# Tuning a minibinder against an archaeal phosphoribosyltransferase domain

An arginine projects from a helix in the middle of this site, with a tryptophan one turn away and an aspartate one turn in the other direction. The target is a phosphoribosyltransferase domain-containing protein from an unclassified Candidatus Bathyarchaeota, and the binder is a 78-residue miniprotein that meets it with strands and loops.

Target sequence: MSIGEKPIGWRQLHRLIGELADGIRASNFKPDIIIGLGRRGWVFARLLSDHLGVSDLITLHASIPIDVGRISLELRNRRILIAFDVEEAADALGDAIQNLRDYGASEIRTATLLLPRSSKIAVDYHHSLGEEVIYPWELHRRRGA

Starting binder: MRKVTIEFKGKEYEVEYDENLVNAVKNGFISSNFKYTYQLSDDLKAYILYYDVEKKELLVLVIDYKEDTLEEVKVKLN

Backbone model:
Amino acid sequence: MSIGEKPIGWRQLHRLIGELADGIRASNFKPDIIIGLGRRGWVFARLLSDHLGVSDLITLHASIPIDVGRISLELRNRRILIAFDVEEAADALGDAIQNLRDYGASEIRTATLLLPRSSKIAVDYHHSLGEEVIYPWELHRRRGA
Amino acid sequence: MRKVTIEFKGKEYEVEYDENLVNAVKNGFISSNFKYTYQLSDDLKAYILYYDVEKKELLVLVIDYKEDTLEEVKVKLN
């Protein structure tokens, strides 16, 4: 686990994603679709899709209002896993869940890589750490526009 | 099929993509099957994450197994 200023590497991220996927399988949840919500969520969703063997992958921006109406993939009666990052997408998660339900999704579960102990958000699948992880691709984005 | 160049760490890698990829990504849908995953070299694997319609750019994740890194790379389409 990377701590403080050092970015997490591929092998560590791969291991953490694999453990998350193991937990999903152990719960007998078999998603039909994985949705990445926000930039970090797009990465998590892509990596989870490989581990879980789920080929239908959707990318959504983590900005309200969430517009799932542009998605051409059938959402009705689908089991959906939303992959997201708490810092990036927590504010948009509720809107995303509600919109997916309005479009007829039969089951929606949520996954995040790391759930801070201070977080009040319920997440179905997560690791728990007391410190945030720095991702290599986020160094440029954390400095802003 | 069309071609695009991914530049990573001073080297260029030419890959082929199906023009239907662009349409799928524009609609927020990406299949994770092998058509959207590229083995650039023995040490490098690339995934397409997103397409920025306004900039005509693909957002690509490059995994460098030798250096143990991941990087996002912007790739301009022709």
């Amino acid at each position: 686990m990377s701590i403080g200023e050092k970015p997490i590497g591929w092998r560590q991220l791969h291991r953490l994603i694999g453990e998350l996927a193991d937990g999903i399988r152990a719960s007998n949840f078999k998603p039909d679709i994985i949705i990445g919500l926000g930039r970090r969520g797009w990465v998590f969703a892509r990596l989870l899709s490989d581990h879980l063997g789920v080929s239908d992958l959707i990318t959504l921006h983590a900005s309200i209002p969430i517009d799932v109406g542009r998605i051409s993939l059938e959402l009705r009666n689908r089991r959906i896993l939303i992959a997201f990052d708490v810092e990036e997408a927590a504010d948009a998660l509720g809107d995303a869940i509600q919109n997916l339900r309005d479009y007829g999704a039969s089951e929606i579960r949520t996954a995040t890589l790391l759930l801070p102990r201070s977080s009040k958000i319920a997440v179905d699948y997560h690791h728990s750490l007391g410190e945030e992880v720095i991702y290599p691709w986020e160094l440029h984005r954390r400095r802003g526009a | 099929m069309r071609k695009v160049t991914i530049e990573f760490k001073g080297k260029e890698y030419e890959v082929e993509y199906d023009e239907n990829l662009v349409n799928a990504v524009k609609n927020g849908f990406i299949s994770s099957n092998f058509k959207y995953t590229y083995q650039l070299s023995d040490d490098l694997k690339a995934y397409i994450l997103y397409y920025d319609v306004e900039k005509k750019e693909l957002l690509v994740l490059v995994i460098d197994y030798k250096e143990d890194t991941l990087e996002e790379v912007k790739v301009k389409l022709n």

All structures and binding changes here come from computer prediction, not from experiments. Each step mutates the baseline, the best design so far, and its mutations are carried forward only if they bring a predicted gain. Mutations are always in the binder, and the target's residues are marked as such.

## Step 1: Y50→A/E72→D

Y50 rests against target W42 and H61 and hydrogen-bonds to the histidine. E72 lies against target W137 and forms a salt bridge with target R39.

The pair gives a predicted loss. A50 only grazes the tryptophan, while D72 keeps the salt bridge but no longer reaches W137. Both side chains are shorter, so reduced surface contact is a likely cause.

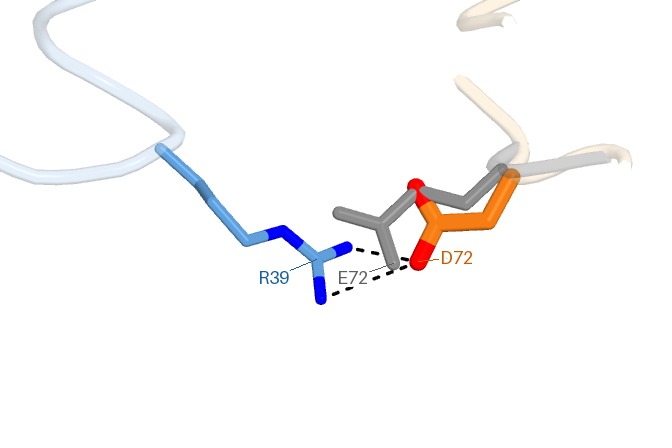
E72→D beside target R39, with the old side chain in gray, the new one in orange and target residues in blue. The close-ups each come from a single predicted structure, whose polar contacts are dashed; some don't hold up in repeat predictions, and the text doesn't count them.

## Step 2: F29→V/I30→K/Y47→I

F29 touches target D56 and L73, and I30 pairs its backbone with target L57 while leaning on it. Y47 contacts the central arginine, target R46, and hydrogen-bonds to target D50.

A large predicted loss follows, and the binder cannot be placed reliably. With no new contacts to inspect, one can only suspect the loop's reduced hydrophobic surface or the missing tyrosine hydroxyl.

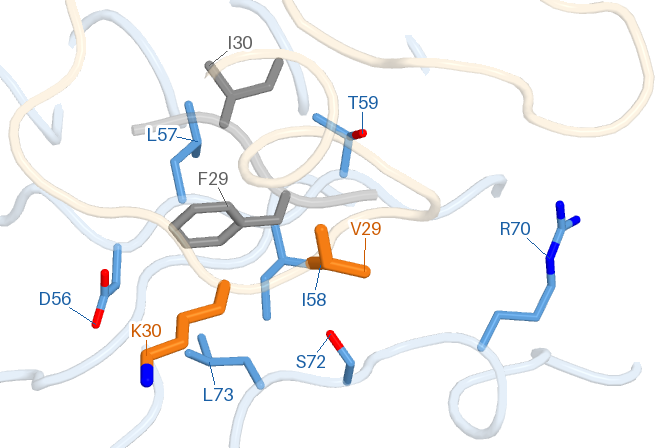
F29→V and I30→K near target D56, L57 and L73.

## Step 3: Y50→L/D68→K/L70→F

Y50 contacts target W42 and H61, and L70 sits among target W10, L13 and W137. D68 hydrogen-bonds to the backbone of target W10 and R11 and forms a salt bridge with R11.

Again the predicted loss is large, with no dependable pose. Charge reversal is a plausible culprit, since lysine cannot accept those hydrogen bonds and would repel the arginine, but the other mutations may contribute.

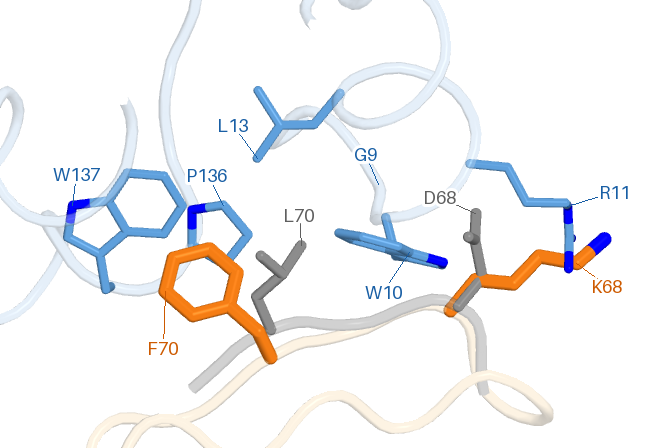
D68→K and L70→F, overlaid on the earlier pose near target W10, R11 and W137.

## Step 4: S31→D/Y47→K/I48→S

S31 only brushes target S55, and I48 scarcely meets target R46. Y47 lies against that arginine and hydrogen-bonds to target D50.

This combination yields a predicted gain and becomes the baseline. The binder shifts, and K47 forms a salt bridge with target D50 while lying along target R46 and L47, despite the arginine's like charge. The backbone of S48 hydrogen-bonds to the arginine. D31 hydrogen-bonds to target S72 and L73, and I30 now pairs with the backbone of target R70. The added polar pairing probably helps, though no mutation can be credited alone.

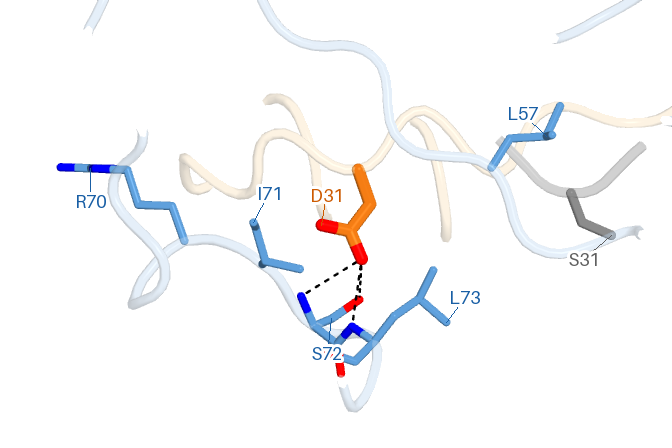
S31→D beside target I71, S72 and L73.

## Step 5: Y65→H/L70→P/E71→M

Y65 and L70 both contact target W10, and L70 also touches target P136 and pairs its backbone with target W137. E71 has no lasting contact.

The result is a large predicted loss. In a shifted pose, H65 leaves the target and M71 finds target H140. P70 still touches both tryptophans, but the backbone pairing is gone. Proline has no amide hydrogen and tends to distort strands, which may explain much of the damage.

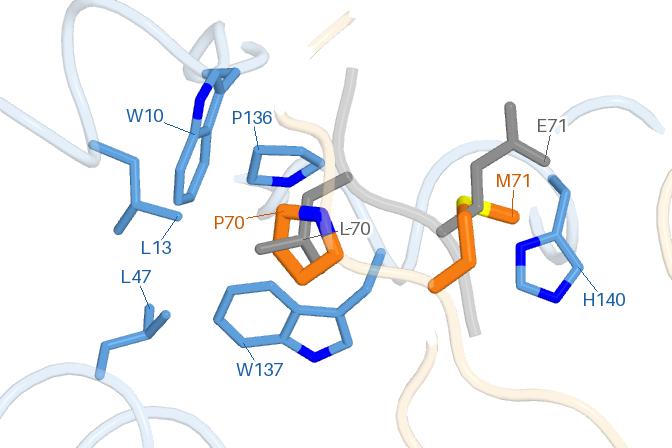
L70→P and E71→M near target W10, W137 and H140.

## Step 6: K47→L/L49→M

K47 holds the salt bridge to target D50, while L49 nestles against target W42, V43 and R46.

Together these mutations produce a predicted loss. L47 retains only the arginine contact, M49 loses the valine, and the binder moves, breaking I30's pairing with target R70. Removing the like-charge clash apparently does not repay the lost salt bridge and packing.

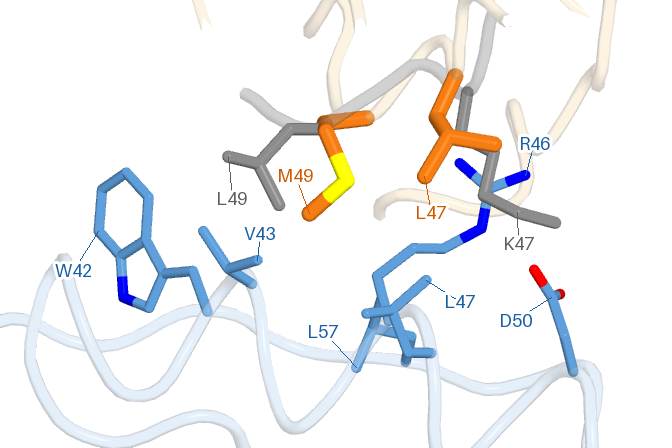
K47→L and L49→M around target W42, V43, R46 and D50.

## Step 7: D31→S/N78→D

D31 contacts target I71, S72 and L73, with hydrogen bonds to the latter two. N78, at the binder's C-terminus, has no stable contact.

Predicted binding is essentially unchanged, so the baseline stays. S31 merely skims target L57 and I58, and D78 remains unengaged. The aspartate's hydrogen bonds look dispensable, which suggests that the gain in step 4 owes more to positions 47 and 48.

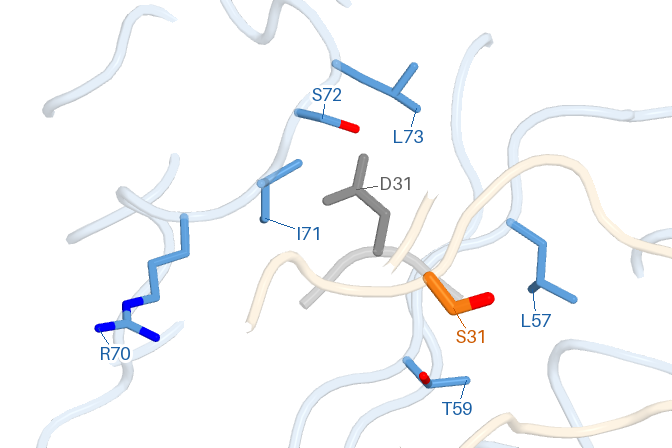
D31→S near target I71, S72 and L73.

## Step 8: D31→S/L49→F

The same mutation removes D31's bonds to target S72 and L73, this time alongside a change to L49, which contacts target W42, V43 and R46.

This time there is a predicted loss. S31 touches target T59, and F49, despite its size, hardly reaches the tryptophan. Since D31→S was tolerated in step 7, the likelier cause is a rigid ring that fits poorly in leucine's place.

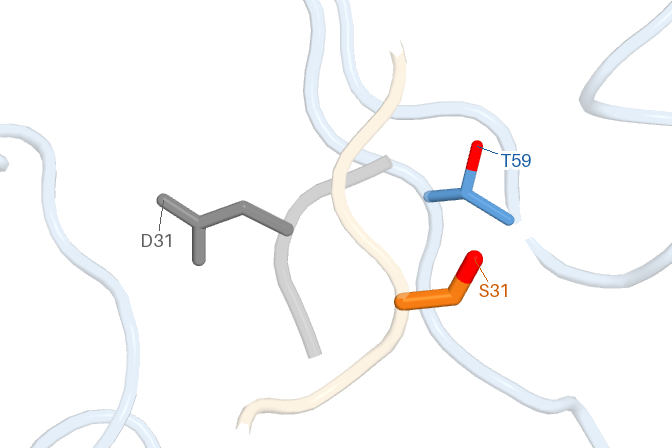
D31→S next to target T59.

## Step 9: Y36→H/L61→Y

Y36 hydrogen-bonds through its backbone to target R46, and L61 rests on target V43.

The variant suffers a large predicted loss and has no trustworthy pose. Tyrosine may crowd the valine, or histidine may unsettle the strand that meets the arginine, but neither idea can be checked against contacts.

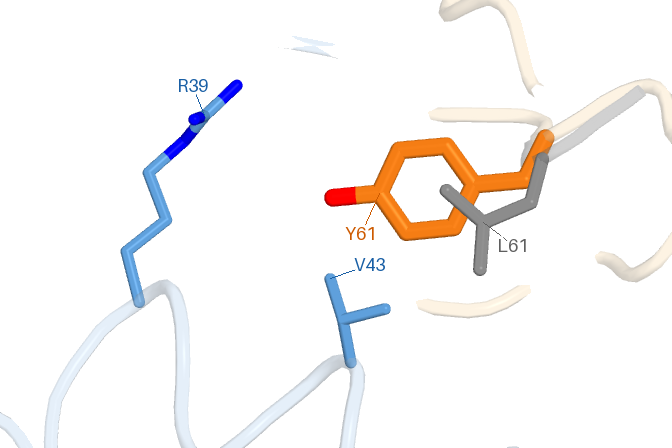
L61→Y, overlaid on the earlier pose near target R39 and V43.

## Step 10: F29→W/E72→I

F29 lies against target R70 and S72. Binder E72 touches target W137 and forms a salt bridge with target R39.

A predicted gain makes this the new baseline. W29 covers the same residues with a broader ring, and I72 keeps the tryptophan contact without the salt bridge. Y50 regains its packing against target H61, while D31 loses its bonds to the target backbone. Better nonpolar contact probably outweighs the lost polar interactions, though the mutations' shares are unknown.

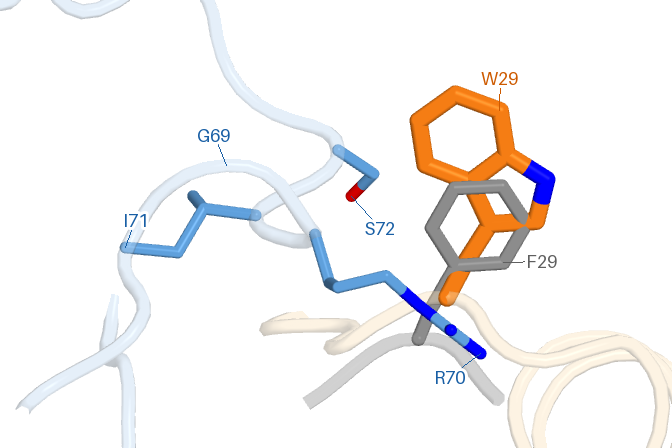
F29→W against target R70 and S72.

## Step 11: K47→S/S48→R

K47 spans target R46 and L47 and pairs with target D50. S48 hydrogen-bonds to the arginine through its backbone.

The change brings a large predicted loss and a shifted pose. S47 barely reaches the arginine, and R48 puts a positive charge close to it. Unlike K47, this charge has no salt bridge to offset the likely repulsion.

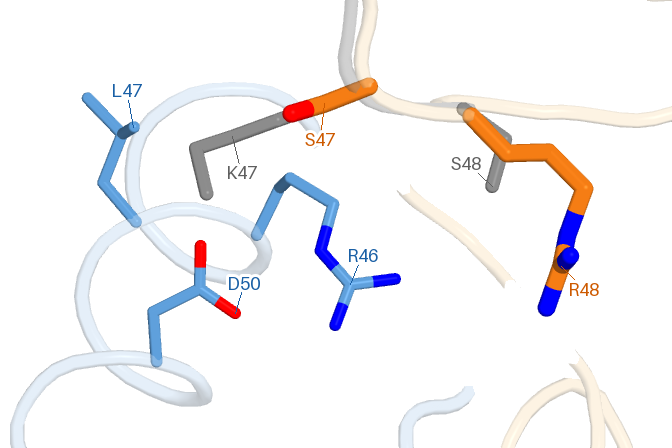
K47→S and S48→R near target R46, L47 and D50.

## Step 12: D31→S/Y50→M

D31 now only grazes target L57 and S72. Y50 contacts target W42, T59 and H61 and hydrogen-bonds to the histidine.

No clear predicted gain or loss emerges, and the baseline is kept. S31 remains peripheral, while M50 keeps the tryptophan and threonine contacts but gives up the histidine. I30's pairing with target R70 also goes, as small contacts appear elsewhere. Nonpolar bulk at position 50 seems to matter more than the hydroxyl.

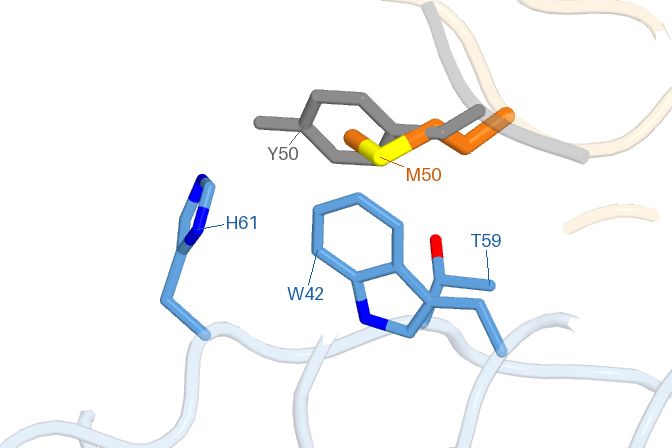
Y50→M beside target W42, T59 and H61.

## Step 13: I63→Y/L70→Y

Both old side chains touch target W10, and L70 also reaches target L13, P136 and W137.

The two tyrosines cause a large predicted loss. The binder shifts, Y63 loses steady contact, and Y70 ends up against target W10 and L47, away from leucine's other partners. The rings are probably too bulky for the space around the target's tryptophans.

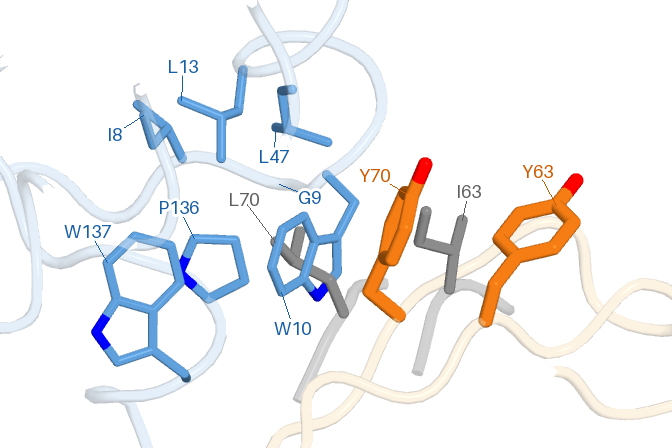
I63→Y and L70→Y around target W10, L13 and W137.

## Step 14: W29→F/K47→W/I72→E

W29 contacts target R70 and S72, K47 pairs with target D50, and I72 touches target W137. The mutations at 29 and 72 undo step 10.

The predicted loss is large. In a shifted pose, F29 moves to target L60 and H61, and E72 recovers its bridge to target R39. W47 touches target V43, R46 and L47 but forms no bond with D50. The reversions presumably surrender the earlier gain, and the missing lysine probably deepens the loss.

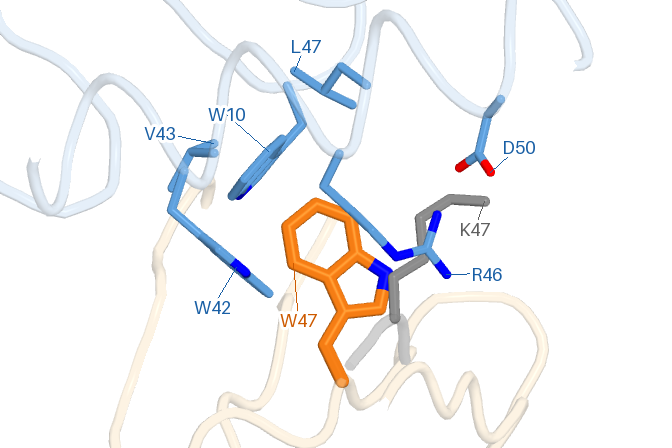
K47→W among target V43, R46, L47 and D50.

## Step 15: L49→Y/D68→N

L49 sits against target W42, V43 and R46. D68 binds the backbone of target W10 and R11 and pairs with the latter's charge.

Here too a large predicted loss results, and the binder moves. Y49 makes only a backbone hydrogen bond to the target's W42. N68 touches target W10 but loses the hydrogen bonds and salt bridge. Both halves echo earlier steps, suggesting that position 49 dislikes rings and position 68 needs its charge.

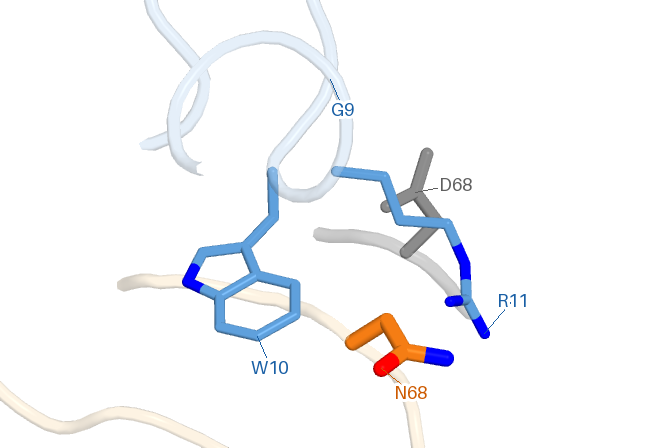
D68→N near target G9, W10 and R11.

## Step 16: T37→P/Y50→W

T37 hydrogen-bonds to target R46, and Y50 contacts target W42, T59 and H61.

The outcome is a predicted loss. P37 has no lasting contact, while W50 keeps tyrosine's neighbours but not its hydrogen bond to the histidine. The pose shifts, and I30 returns to pairing with target L57. Methionine managed without that histidine bond, so the strand proline or the extra bulk is the likelier problem.

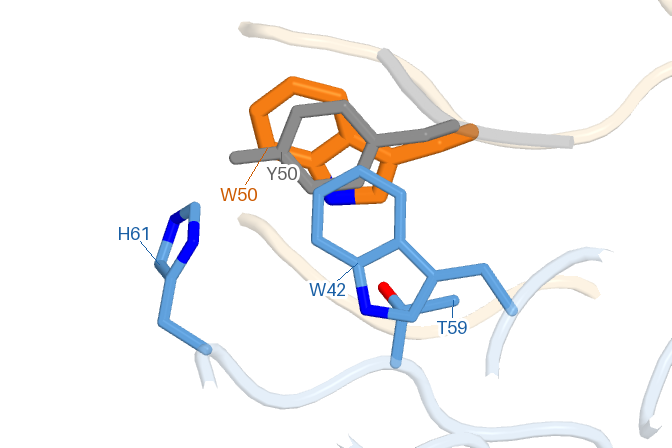
Y50→W beside target W42, T59 and H61.

## Step 17: L61→S/I63→S

L61 lightly touches target V43 and L47, and I63 leans on target W10.

A large predicted loss leaves no credible pose. These modest contacts hardly account for so big an effect. Two serines may strip too much hydrophobic surface from the strand, or weaken the binder's own sheet.

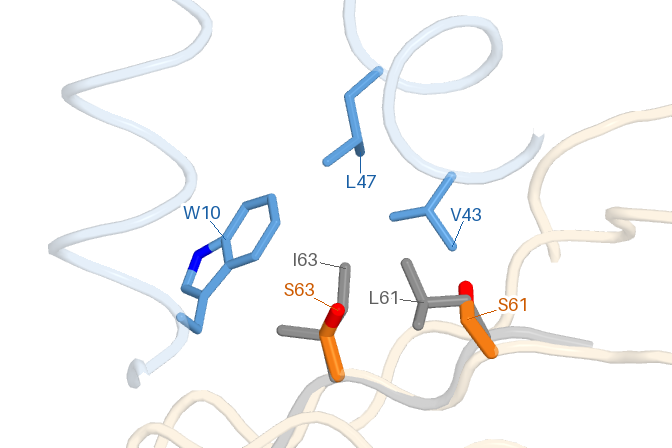
L61→S and I63→S, overlaid on the earlier pose near target W10, V43 and L47.

## Step 18: K47→Y/I72→E

K47 pairs with target D50, and I72 touches target W137. Both positions revert to their starting residues.

The reversions give a large predicted loss. Y47 lies against target R46 and L47 without bonding to D50, and E72 trades the tryptophan for target R39. I30's pairing with target R70 disappears too. As in step 14, the restored salt bridge apparently cannot make up for what is lost.

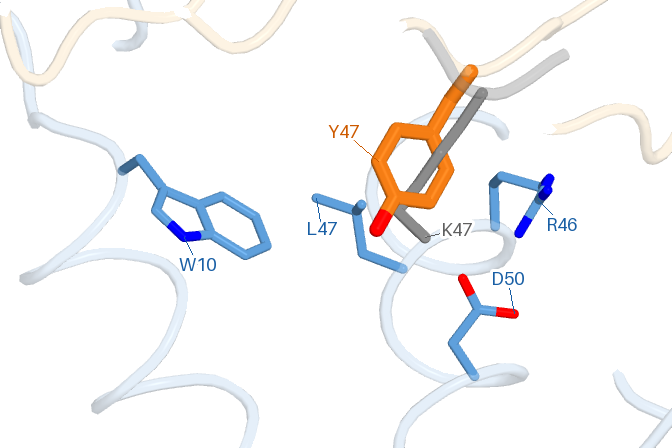
K47→Y near target R46, L47 and D50.

## What this target wants

The best design is the baseline from step 10, carrying F29→W/S31→D/Y47→K/I48→S/E72→I. It shows a large predicted gain over the start, with a confidently modelled interface.

Final binder: MRKVTIEFKGKEYEVEYDENLVNAVKNGWIDSNFKYTYQLSDDLKAKSLYYDVEKKELLVLVIDYKEDTLEIVKVKLN

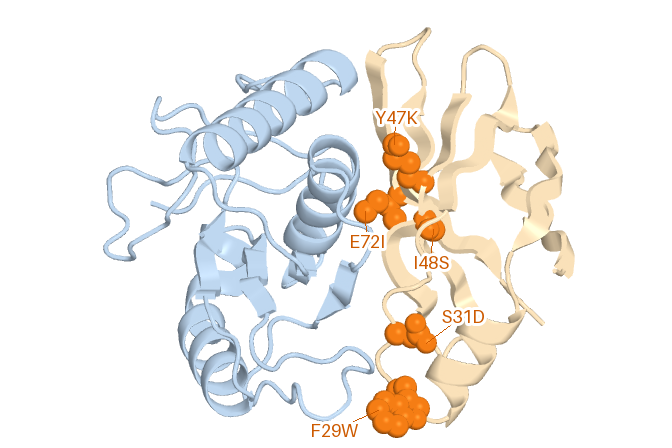
The final complex, with the target in pale blue, the binder in pale orange and side chains that differ from the start as orange spheres.

Around target R46, the predictions favor hydrogen bonds from binder positions 36, 37 and 48, with lysine at 47 reaching target D50. Every variant replacing that lysine loses ground, although each carries other mutations. Leucine suits position 49, and position 50 accepts tyrosine or methionine against target W42.

Near target W10 and W137, they favor aspartate at 68 to engage target R11, and aliphatic side chains at 61, 63, 70 and 72. In the binder's loop, they favor tryptophan at 29 and isoleucine at 30 against target R70, while position 31 tolerates either aspartate or serine.

The predictions argue against prolines in the contacting strands, aromatic rings at 49, 61, 63 or 70, and an unpaired positive charge beside target R46 or R11. Because every step combines mutations, these preferences are inferences from patterns across variants.